The target is a phage tail assembly protein from an archaeon.

Target sequence: MGSLERFLGKSKEIVIDGDKITLQPLKVKEMAEFNIKEPTPEQENALVKAMINLSIFGTSDKEIDELPLSVALQLIEEISKFNGFTDERVTKITEALRKRKSGK

Starting nanobody, numbered sequentially along the chain: QVKLQESGGGLVQPGESLTLSCAVSVRLSDILFMGWYRQAPGKQREMVASIDSSGDTSYLDSVKGRFTVSRDNTKNTVKLQMNSLKPEDTAIYYCNAIYLAGRDIGNYWGQGTQVTVSS

Modelled complex:
Amino acid sequence: MGSLERFLGKSKEIVIDGDKITLQPLKVKEMAEFNIKEPTPEQENALVKAMINLSIFGTSDKEIDELPLSVALQLIEEISKFNGFTDERVTKITEALRKRKSGK
Amino acid sequence: QVKLQESGGGLVQPGESLTLSCAVSVRLSDILFMGWYRQAPGKQREMVASIDSSGDTSYLDSVKGRFTVSRDNTKNTVKLQMNSLKPEDTAIYYCNAIYLAGRDIGNYWGQGTQVTVSS
Repeated sequence: MGSLERFLGKSKEIVIDGDKITLQPLKVKEMAEFNIKEPTPEQENALVKAMINLSIFGTSDKEIDELPLSVALQLIEEISKFNGFTDERVTKITEALRKRKSGK
Repeated sequence: QVKLQESGGGLVQPGESLTLSCAVSVRLSDILFMGWYRQAPGKQREMVASIDSSGDTSYLDSVKGRFTVSRDNTKNTVKLQMNSLKPEDTAIYYCNAIYLAGRDIGNYWGQGTQVTVSS
């Protein structure tokens, strides 16, 4: 255990459509993996699933695939705010998600 | 550390077939995305085919109907069946995977395998 242990595991509660959801923070190592240079839309969609899975305990790939688009977009916005993603990054992520759901 | 290894490339005549394989050092159930990419000399790398964890596939328009991506969970491989090959399919083919198991996440690439279709 290192001198930074007190910062691990600090979570945030959010509300989406009346339901409470607890977000776990993304770690520095995990954030690095989301910075793929010029990702394809398909890579972006996989990273969205990873972002949600890492942020919310007990989620599965199948559950994330079955989320209503509006819920998925709200989750991404909240996770991004919590972890300090740039507006440009958030826009690319949400555009990839909309494209996957609509143009599949 | 996840390792990807392509195999199955070679020199073929137009109209012939090849099967590429990407062997992975982890369970395929921990792979969120597998993609086959290709790069011809002097060109940008392009995605040719992909398969996600749900089994959904996507294809570059120029290969649709000729190429098929599939998973073999028993051999821990992802395959690209390439039929009716054309000279424009000549390239180095790479597999790519986005992996997630627990909190272990990564984006990995293989070293590539050459496919040459004589003109």

Every complex described here is a computer model, and every binding outcome is a prediction drawn from such models, not a measurement.

The first candidate is L32K/I105L/N107D. In the starting nanobody, Leu32 in CDR1 rests on the target's Ala46 and Ala50. In CDR3, Ile105 lies against target Glu30, Glu33 and Phe34, and Asn107 makes a backbone hydrogen bond to Glu33.

Predicted affinity rises, and this becomes the best design so far. Lys32 forms a salt bridge with target Asp61 and a hydrogen bond to Asn53. Leu105 keeps the contacts with Glu33 and Phe34, while Asp107 trades the hydrogen bond for packing against Ile36. The binder's Ser53 and Ile98 also gain packing, on Asp61 and Ile36 respectively. Lysine's reach to polar partners is a plausible source of the gain, although the three substitutions cannot be separated.

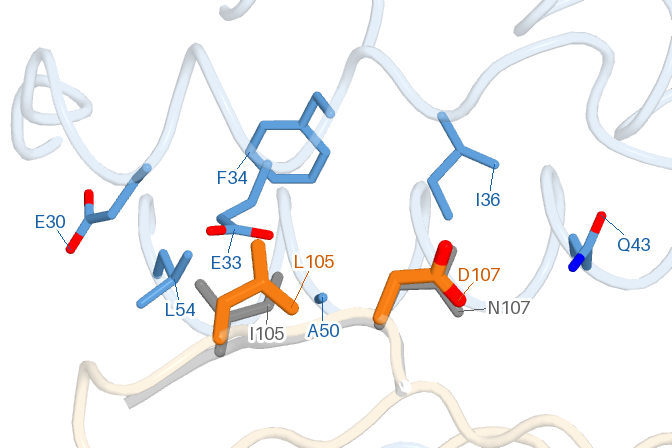
I105L and N107D near target Glu33, Phe34 and Ile36, with old side chains in gray, new ones in orange and target residues in blue. Throughout, dashed lines are the polar contacts of just the one model drawn; the text follows the consensus of the predictions, so the two can differ.

Building on that design, D56Y/D107N replaces Asp56 in CDR2, which has a salt bridge to target Arg100, and reverts Asp107, which touches Ile36. Computed binding goes up, and both substitutions are carried forward. Tyr56 packs against Arg100, and Asn107 stays on Ile36. An aromatic ring can lie along an arginine side chain, which may more than repay the lost salt bridge. Removing two negative charges near a partly acidic surface could also help.

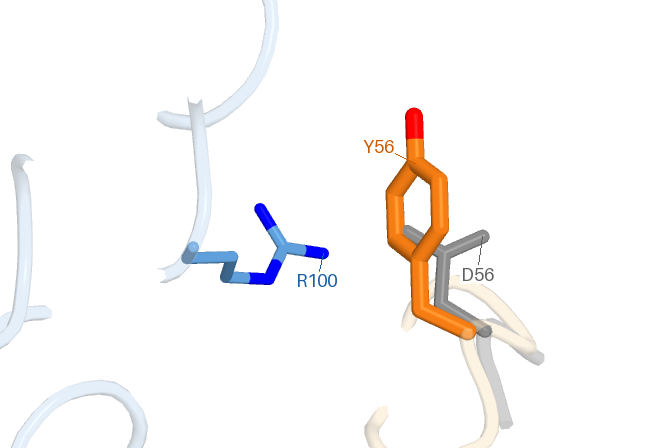
D56Y beside target Arg100.

K32L/Y56D/L105F takes away the lysine paired with target Asp61, the tyrosine on Arg100 and the leucine on Glu33 and Phe34. Predicted affinity falls sharply, and the candidate is dropped. No reliable binding pose emerges, so there are no new contacts to read. Two substitutions undo parts of earlier improvements, and the phenylalanine may be too bulky for position 105.

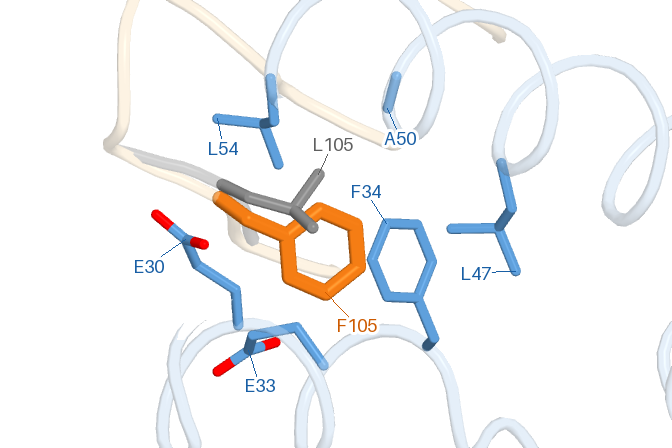
L105F overlaid on the earlier pose, near target Glu33, Phe34 and Leu47.

D52E/S54A alters two CDR2 residues of the best design so far. Asp52 forms salt bridges with target Lys49 and Arg100, and Ser54 hydrogen-bonds to Asp65. Computed binding goes down, so neither substitution is kept. Glu52 preserves both salt bridges, but Ala54, lacking a hydroxyl, only grazes Asp65. The missing hydrogen bond is the simplest explanation, though the longer glutamate may also fit less comfortably.

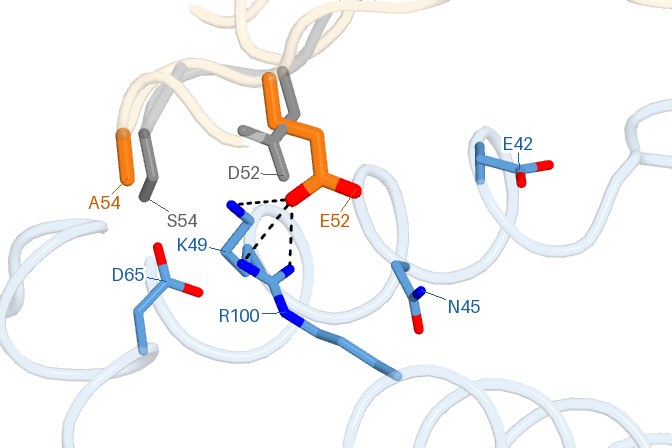
D52E and S54A with target Lys49, Asp65 and Arg100.

F33Y/S53D/N96R changes one residue in each CDR. Phe33 sits on target Glu42, Gln43 and Ala46, Ser53 hydrogen-bonds to Asp61, and Asn96 hydrogen-bonds to Gln43. The result is a large fall in predicted affinity, with no dependable model of the complex. Asp53 would face another carboxylate, and arginine may be too long for the space Asn96 occupies. The effect of the added hydroxyl at position 33 cannot be told apart from these.

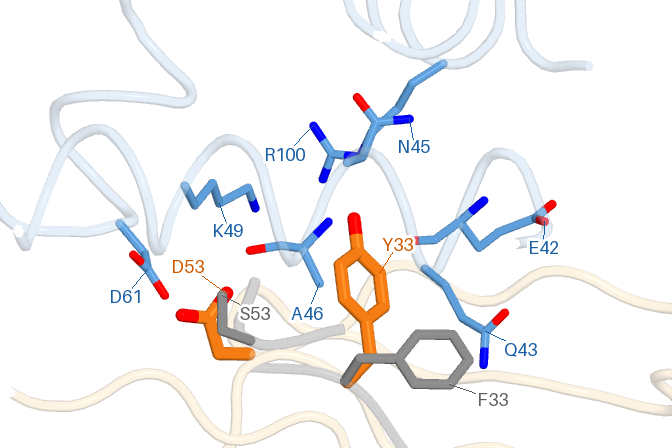
F33Y and S53D superimposed on the earlier pose, with target Glu42, Gln43, Ala46 and Asp61.

In S58H/N96Q, the residues replaced are Ser58 in CDR2, which touches and hydrogen-bonds to target Glu42, and again Asn96, the partner of Gln43. Predicted affinity falls, and the best design so far stands. His58 still touches Glu42 but makes no hydrogen bond, whereas Gln96 keeps its bond to Gln43. The lost bond may matter, or both positions may simply prefer their smaller side chains.

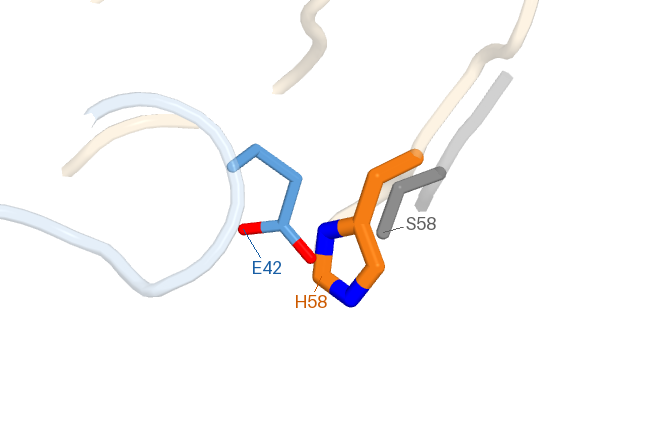
S58H next to target Glu42.

Y56V/I98H/L105D replaces three packing residues: Tyr56 on target Arg100, Ile98 on Gln43 and Leu47, and Leu105 on Glu33 and Phe34. Computed binding goes down steeply, and the nanobody finds no well-defined position. Aspartate at 105 would put a negative charge beside Glu33 and remove nonpolar cover from Phe34. Histidine brings a polar ring toward Leu47, and valine offers Arg100 little surface. Any of these could contribute.

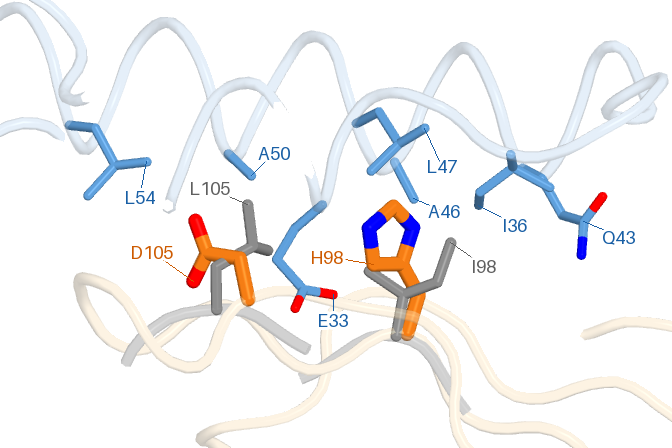
I98H and L105D placed on the earlier pose, among target Glu33, Gln43 and Leu47.

Next comes F33I/S58D/R103P. Phe33 and Ser58 both contact target Glu42. Arg103 in CDR3 forms a salt bridge with Glu30, packs on Leu54 and hydrogen-bonds to that residue's backbone, despite lying near the like-charged Lys27. Predicted affinity falls a long way, and the modeled pose is too uncertain to interpret. Proline cannot supply arginine's polar interactions and may bend the loop. Asp58 would probably repel Glu42, and isoleucine lacks the broad face of Phe33.

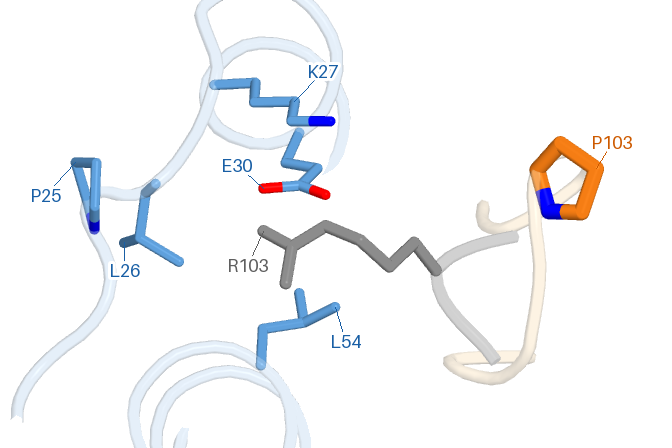
R103P overlaid on the earlier pose, near target Lys27, Glu30 and Leu54.

S50G/S54T/G106Y alters Ser54, the hydrogen-bond partner of target Asp65, along with two residues at the margins. Ser50 in CDR2 only brushes Glu42, and Gly106 in CDR3 scarcely reaches Glu33.

Computed binding goes up, making this the best design so far and the parent of what follows. Thr54 retains the bond to Asp65 and adds packing against Asp61, consistent with keeping a hydroxyl while gaining a methyl group. Neither Gly50 nor Tyr106 makes a persistent target contact, so any effect they have is probably indirect.

The surrounding interface also shifts. The binder's Lys32 and Ile98 gain contact with target Ala46 as Phe33 loses it, and binder Asp104 forms a salt bridge with Lys29. Hydrogen bonds from binder Tyr37 to Gln43 and from Ser58 to Glu42 disappear, so the Ser58 bond is evidently dispensable here. No single substitution can be credited with the net gain.

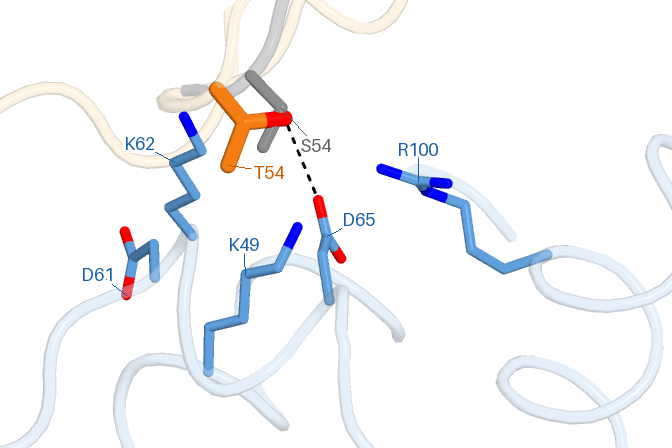
S54T with target Asp61 and Asp65.

D52L/S53N replaces the aspartate that bridges target Lys49 and Arg100, close to the like-charged Asp65, and the serine bonded to Asp61. There is a steep fall in predicted affinity, and no trustworthy pose. Leucine would relieve any repulsion from Asp65 but leave two positive side chains without their partner. Asparagine can donate a hydrogen bond, yet may be too large to do so from position 53.

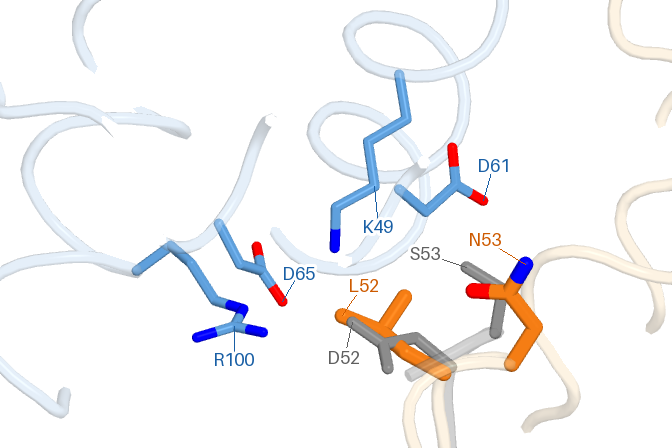
D52L and S53N superimposed on the earlier pose, with target Lys49, Asp61 and Arg100.

T54D/L105I changes Thr54, which contacts target Asp61 and Asp65, and Leu105, which now packs on Glu33, Phe34 and Leu47 and makes a backbone hydrogen bond to Glu33. Computed binding goes far down, leaving no convincing complex. Isoleucine at 105 is compatible with a bound pose in the starting design, so suspicion falls more on Asp54, which would sit beside two target aspartates.

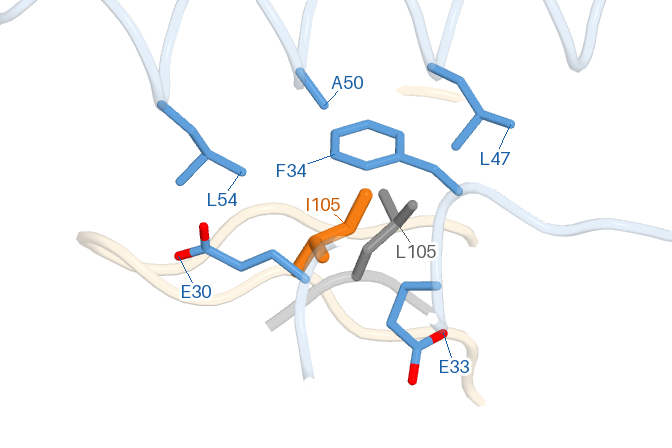
L105I near target Glu33, Phe34 and Leu47.

D52Y/Y56F/L105V alters both Asp52 and Tyr56, which share target Arg100, and shortens Leu105 at the Phe34 patch. Predicted affinity falls sharply, although the complex can still be modeled. Tyr52 packs on target Glu42 and Asn45, and both salt bridges are gone. Phe56 stays on Arg100, so that contact does not need a hydroxyl. Val105 keeps the backbone bond and touches Phe34 but no longer packs on Glu33 or Leu47.

Elsewhere, binder Ser58 regains its hydrogen bond and Arg103 adds packing on Glu30, while Phe33, Ser53 and Ser58 each lose some packing. The lost charge pairs and the smaller side chain at 105 probably outweigh the gains.

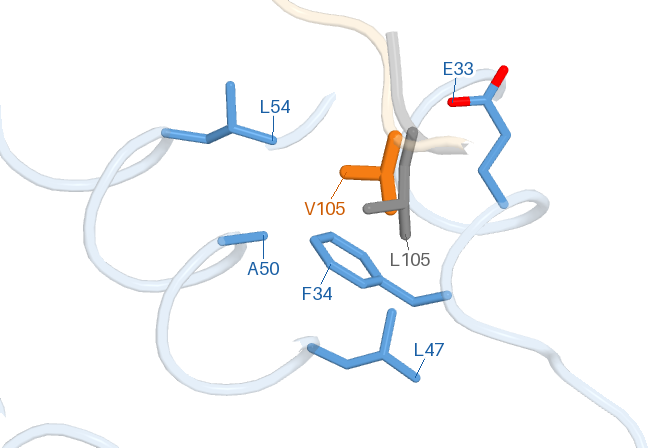
L105V near target Glu33, Phe34 and Leu47.

D52F/Y56W/R103K revisits the two residues on target Arg100 and also replaces Arg103, the partner of Glu30 and Leu54. Computed binding again goes down by a wide margin, this time without a credible pose. Phenylalanine cannot form the salt bridges of Asp52, and tryptophan may crowd the same site. Lysine keeps the charge at 103 but lacks the branched guanidinium group that can engage a carboxylate and a backbone at once.

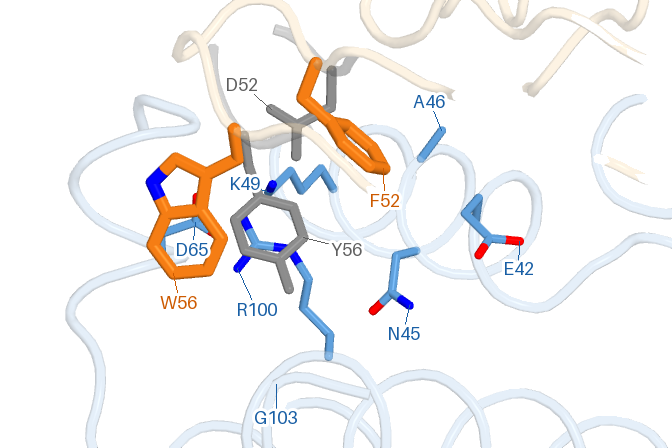
D52F and Y56W placed on the earlier pose, around target Lys49, Asp65 and Arg100.

T54I/N96M/I98F acts on Thr54, bonded to target Asp65, Asn96, bonded to Gln43, and Ile98, now packed on Gln43 and Ala46. Predicted affinity falls heavily, and the binding mode is unresolved. Isoleucine and methionine would each remove a side-chain hydrogen bond, and phenylalanine may overfill position 98. As with Ala54, the result fits a preference for a hydroxyl facing Asp65.

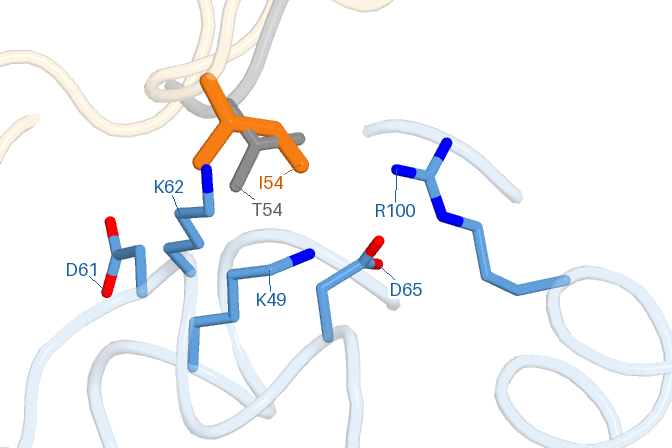
T54I with target Asp61 and Asp65.

D52N/I98L/R103K makes conservative changes to Asp52 at target Lys49 and Arg100, Ile98 at Gln43 and Ala46, and Arg103 at Glu30 and Leu54. The fall in predicted affinity is large, and no pose can be assigned with confidence. Asparagine has nearly the shape of aspartate but no charge, which suggests that charge matters at position 52. However, Lys103 appears here a second time and leucine branches differently from isoleucine, so the cause remains open.

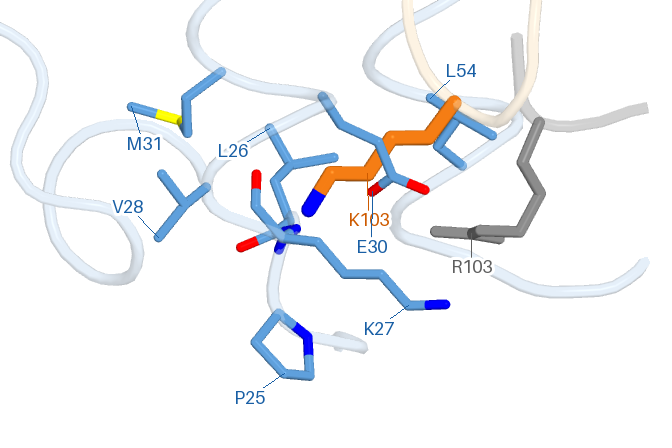
R103K overlaid on the earlier pose, near target Lys27, Glu30 and Leu54.

S58F/D104H/L105R replaces Ser58 on target Glu42, Asp104, which pairs with Lys29 while lying near the like-charged Glu33, and Leu105 on Phe34 and Leu47. Computed binding goes down markedly, with no reliable placement of the nanobody. Histidine would give up the Lys29 salt bridge, and phenylalanine may be too large at 58. Arginine might seem suited to the nearby glutamates, but it would likely drive a charge into a nonpolar patch.

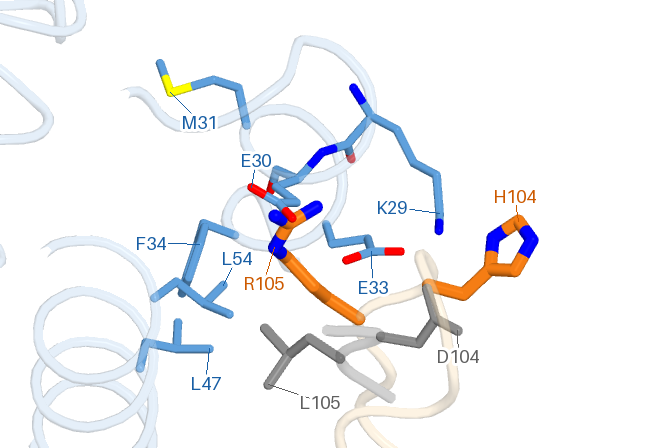
D104H and L105R superimposed on the earlier pose, with target Lys29, Glu33, Phe34 and Leu47.

S53E/T54R/L105S exchanges Ser53 and Thr54, whose hydroxyls bond to target Asp61 and Asp65, and Leu105, which covers Phe34 and Leu47. Predicted affinity falls greatly, and the models give no dependable pose. Glu53 would confront Asp61, and Ser105 would leave the nonpolar patch largely uncovered. Arg54 complements the aspartates in charge, but it is either too long or unable to offset the other changes.

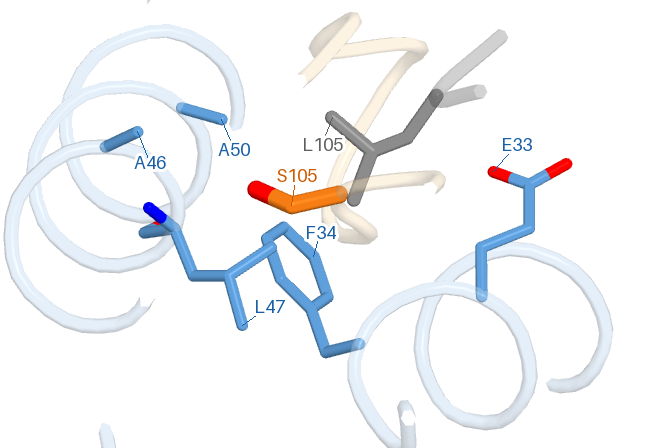
L105S placed on the earlier pose, near target Glu33, Phe34 and Leu47.

The best design overall is the one produced by S50G/S54T/G106Y. It differs from the start by L32K/S50G/S54T/D56Y/I105L/G106Y. Its predicted affinity is far above that of the starting nanobody, and its modeled interface is moderately confident.

Final sequence: QVKLQESGGGLVQPGESLTLSCAVSVRLSDIKFMGWYRQAPGKQREMVAGIDSTGYTSYLDSVKGRFTVSRDNTKNTVKLQMNSLKPEDTAIYYCNAIYLAGRDLYNYWGQGTQVTVSS

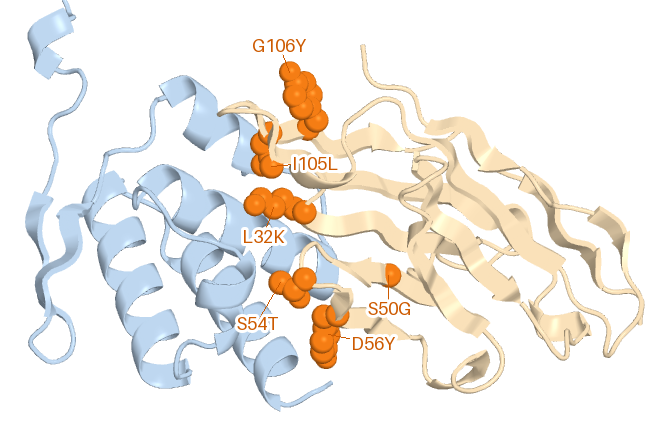
The final complex, with the target in pale blue, the binder in pale orange and side chains that differ from the start as orange spheres.

The predictions favor a binder that matches this target patch by patch, though every preference is inferred from substitutions made in groups. Around target Asp61 and Asp65, they favor lysine at binder position 32 and small hydroxyl side chains at 53 and 54, serine and threonine respectively. Target Lys49 and Arg100 call for a negative charge at 52, best supplied by aspartate, with tyrosine at 56 lying against the arginine.

Along target Glu42, Gln43 and Ala46, the models favor retaining binder Phe33, Ile98 and the compact polar Ser58 and Asn96. Target Phe34 and Leu47 suit leucine at 105, and target Glu30 and Lys29 pair with binder Arg103 and Asp104. Binder Tyr37, Met47 and Leu100 also contact the target but are untested.

The changes to avoid, on these predictions, are acidic residues at 53, 54 or 58, where they face target carboxylates, and loss of the charge at 52 or the arginine at 103. Larger side chains at 58, 96 or 98, and polar, charged, smaller or bulkier replacements for Leu105, likewise occur only in candidates with weaker computed binding.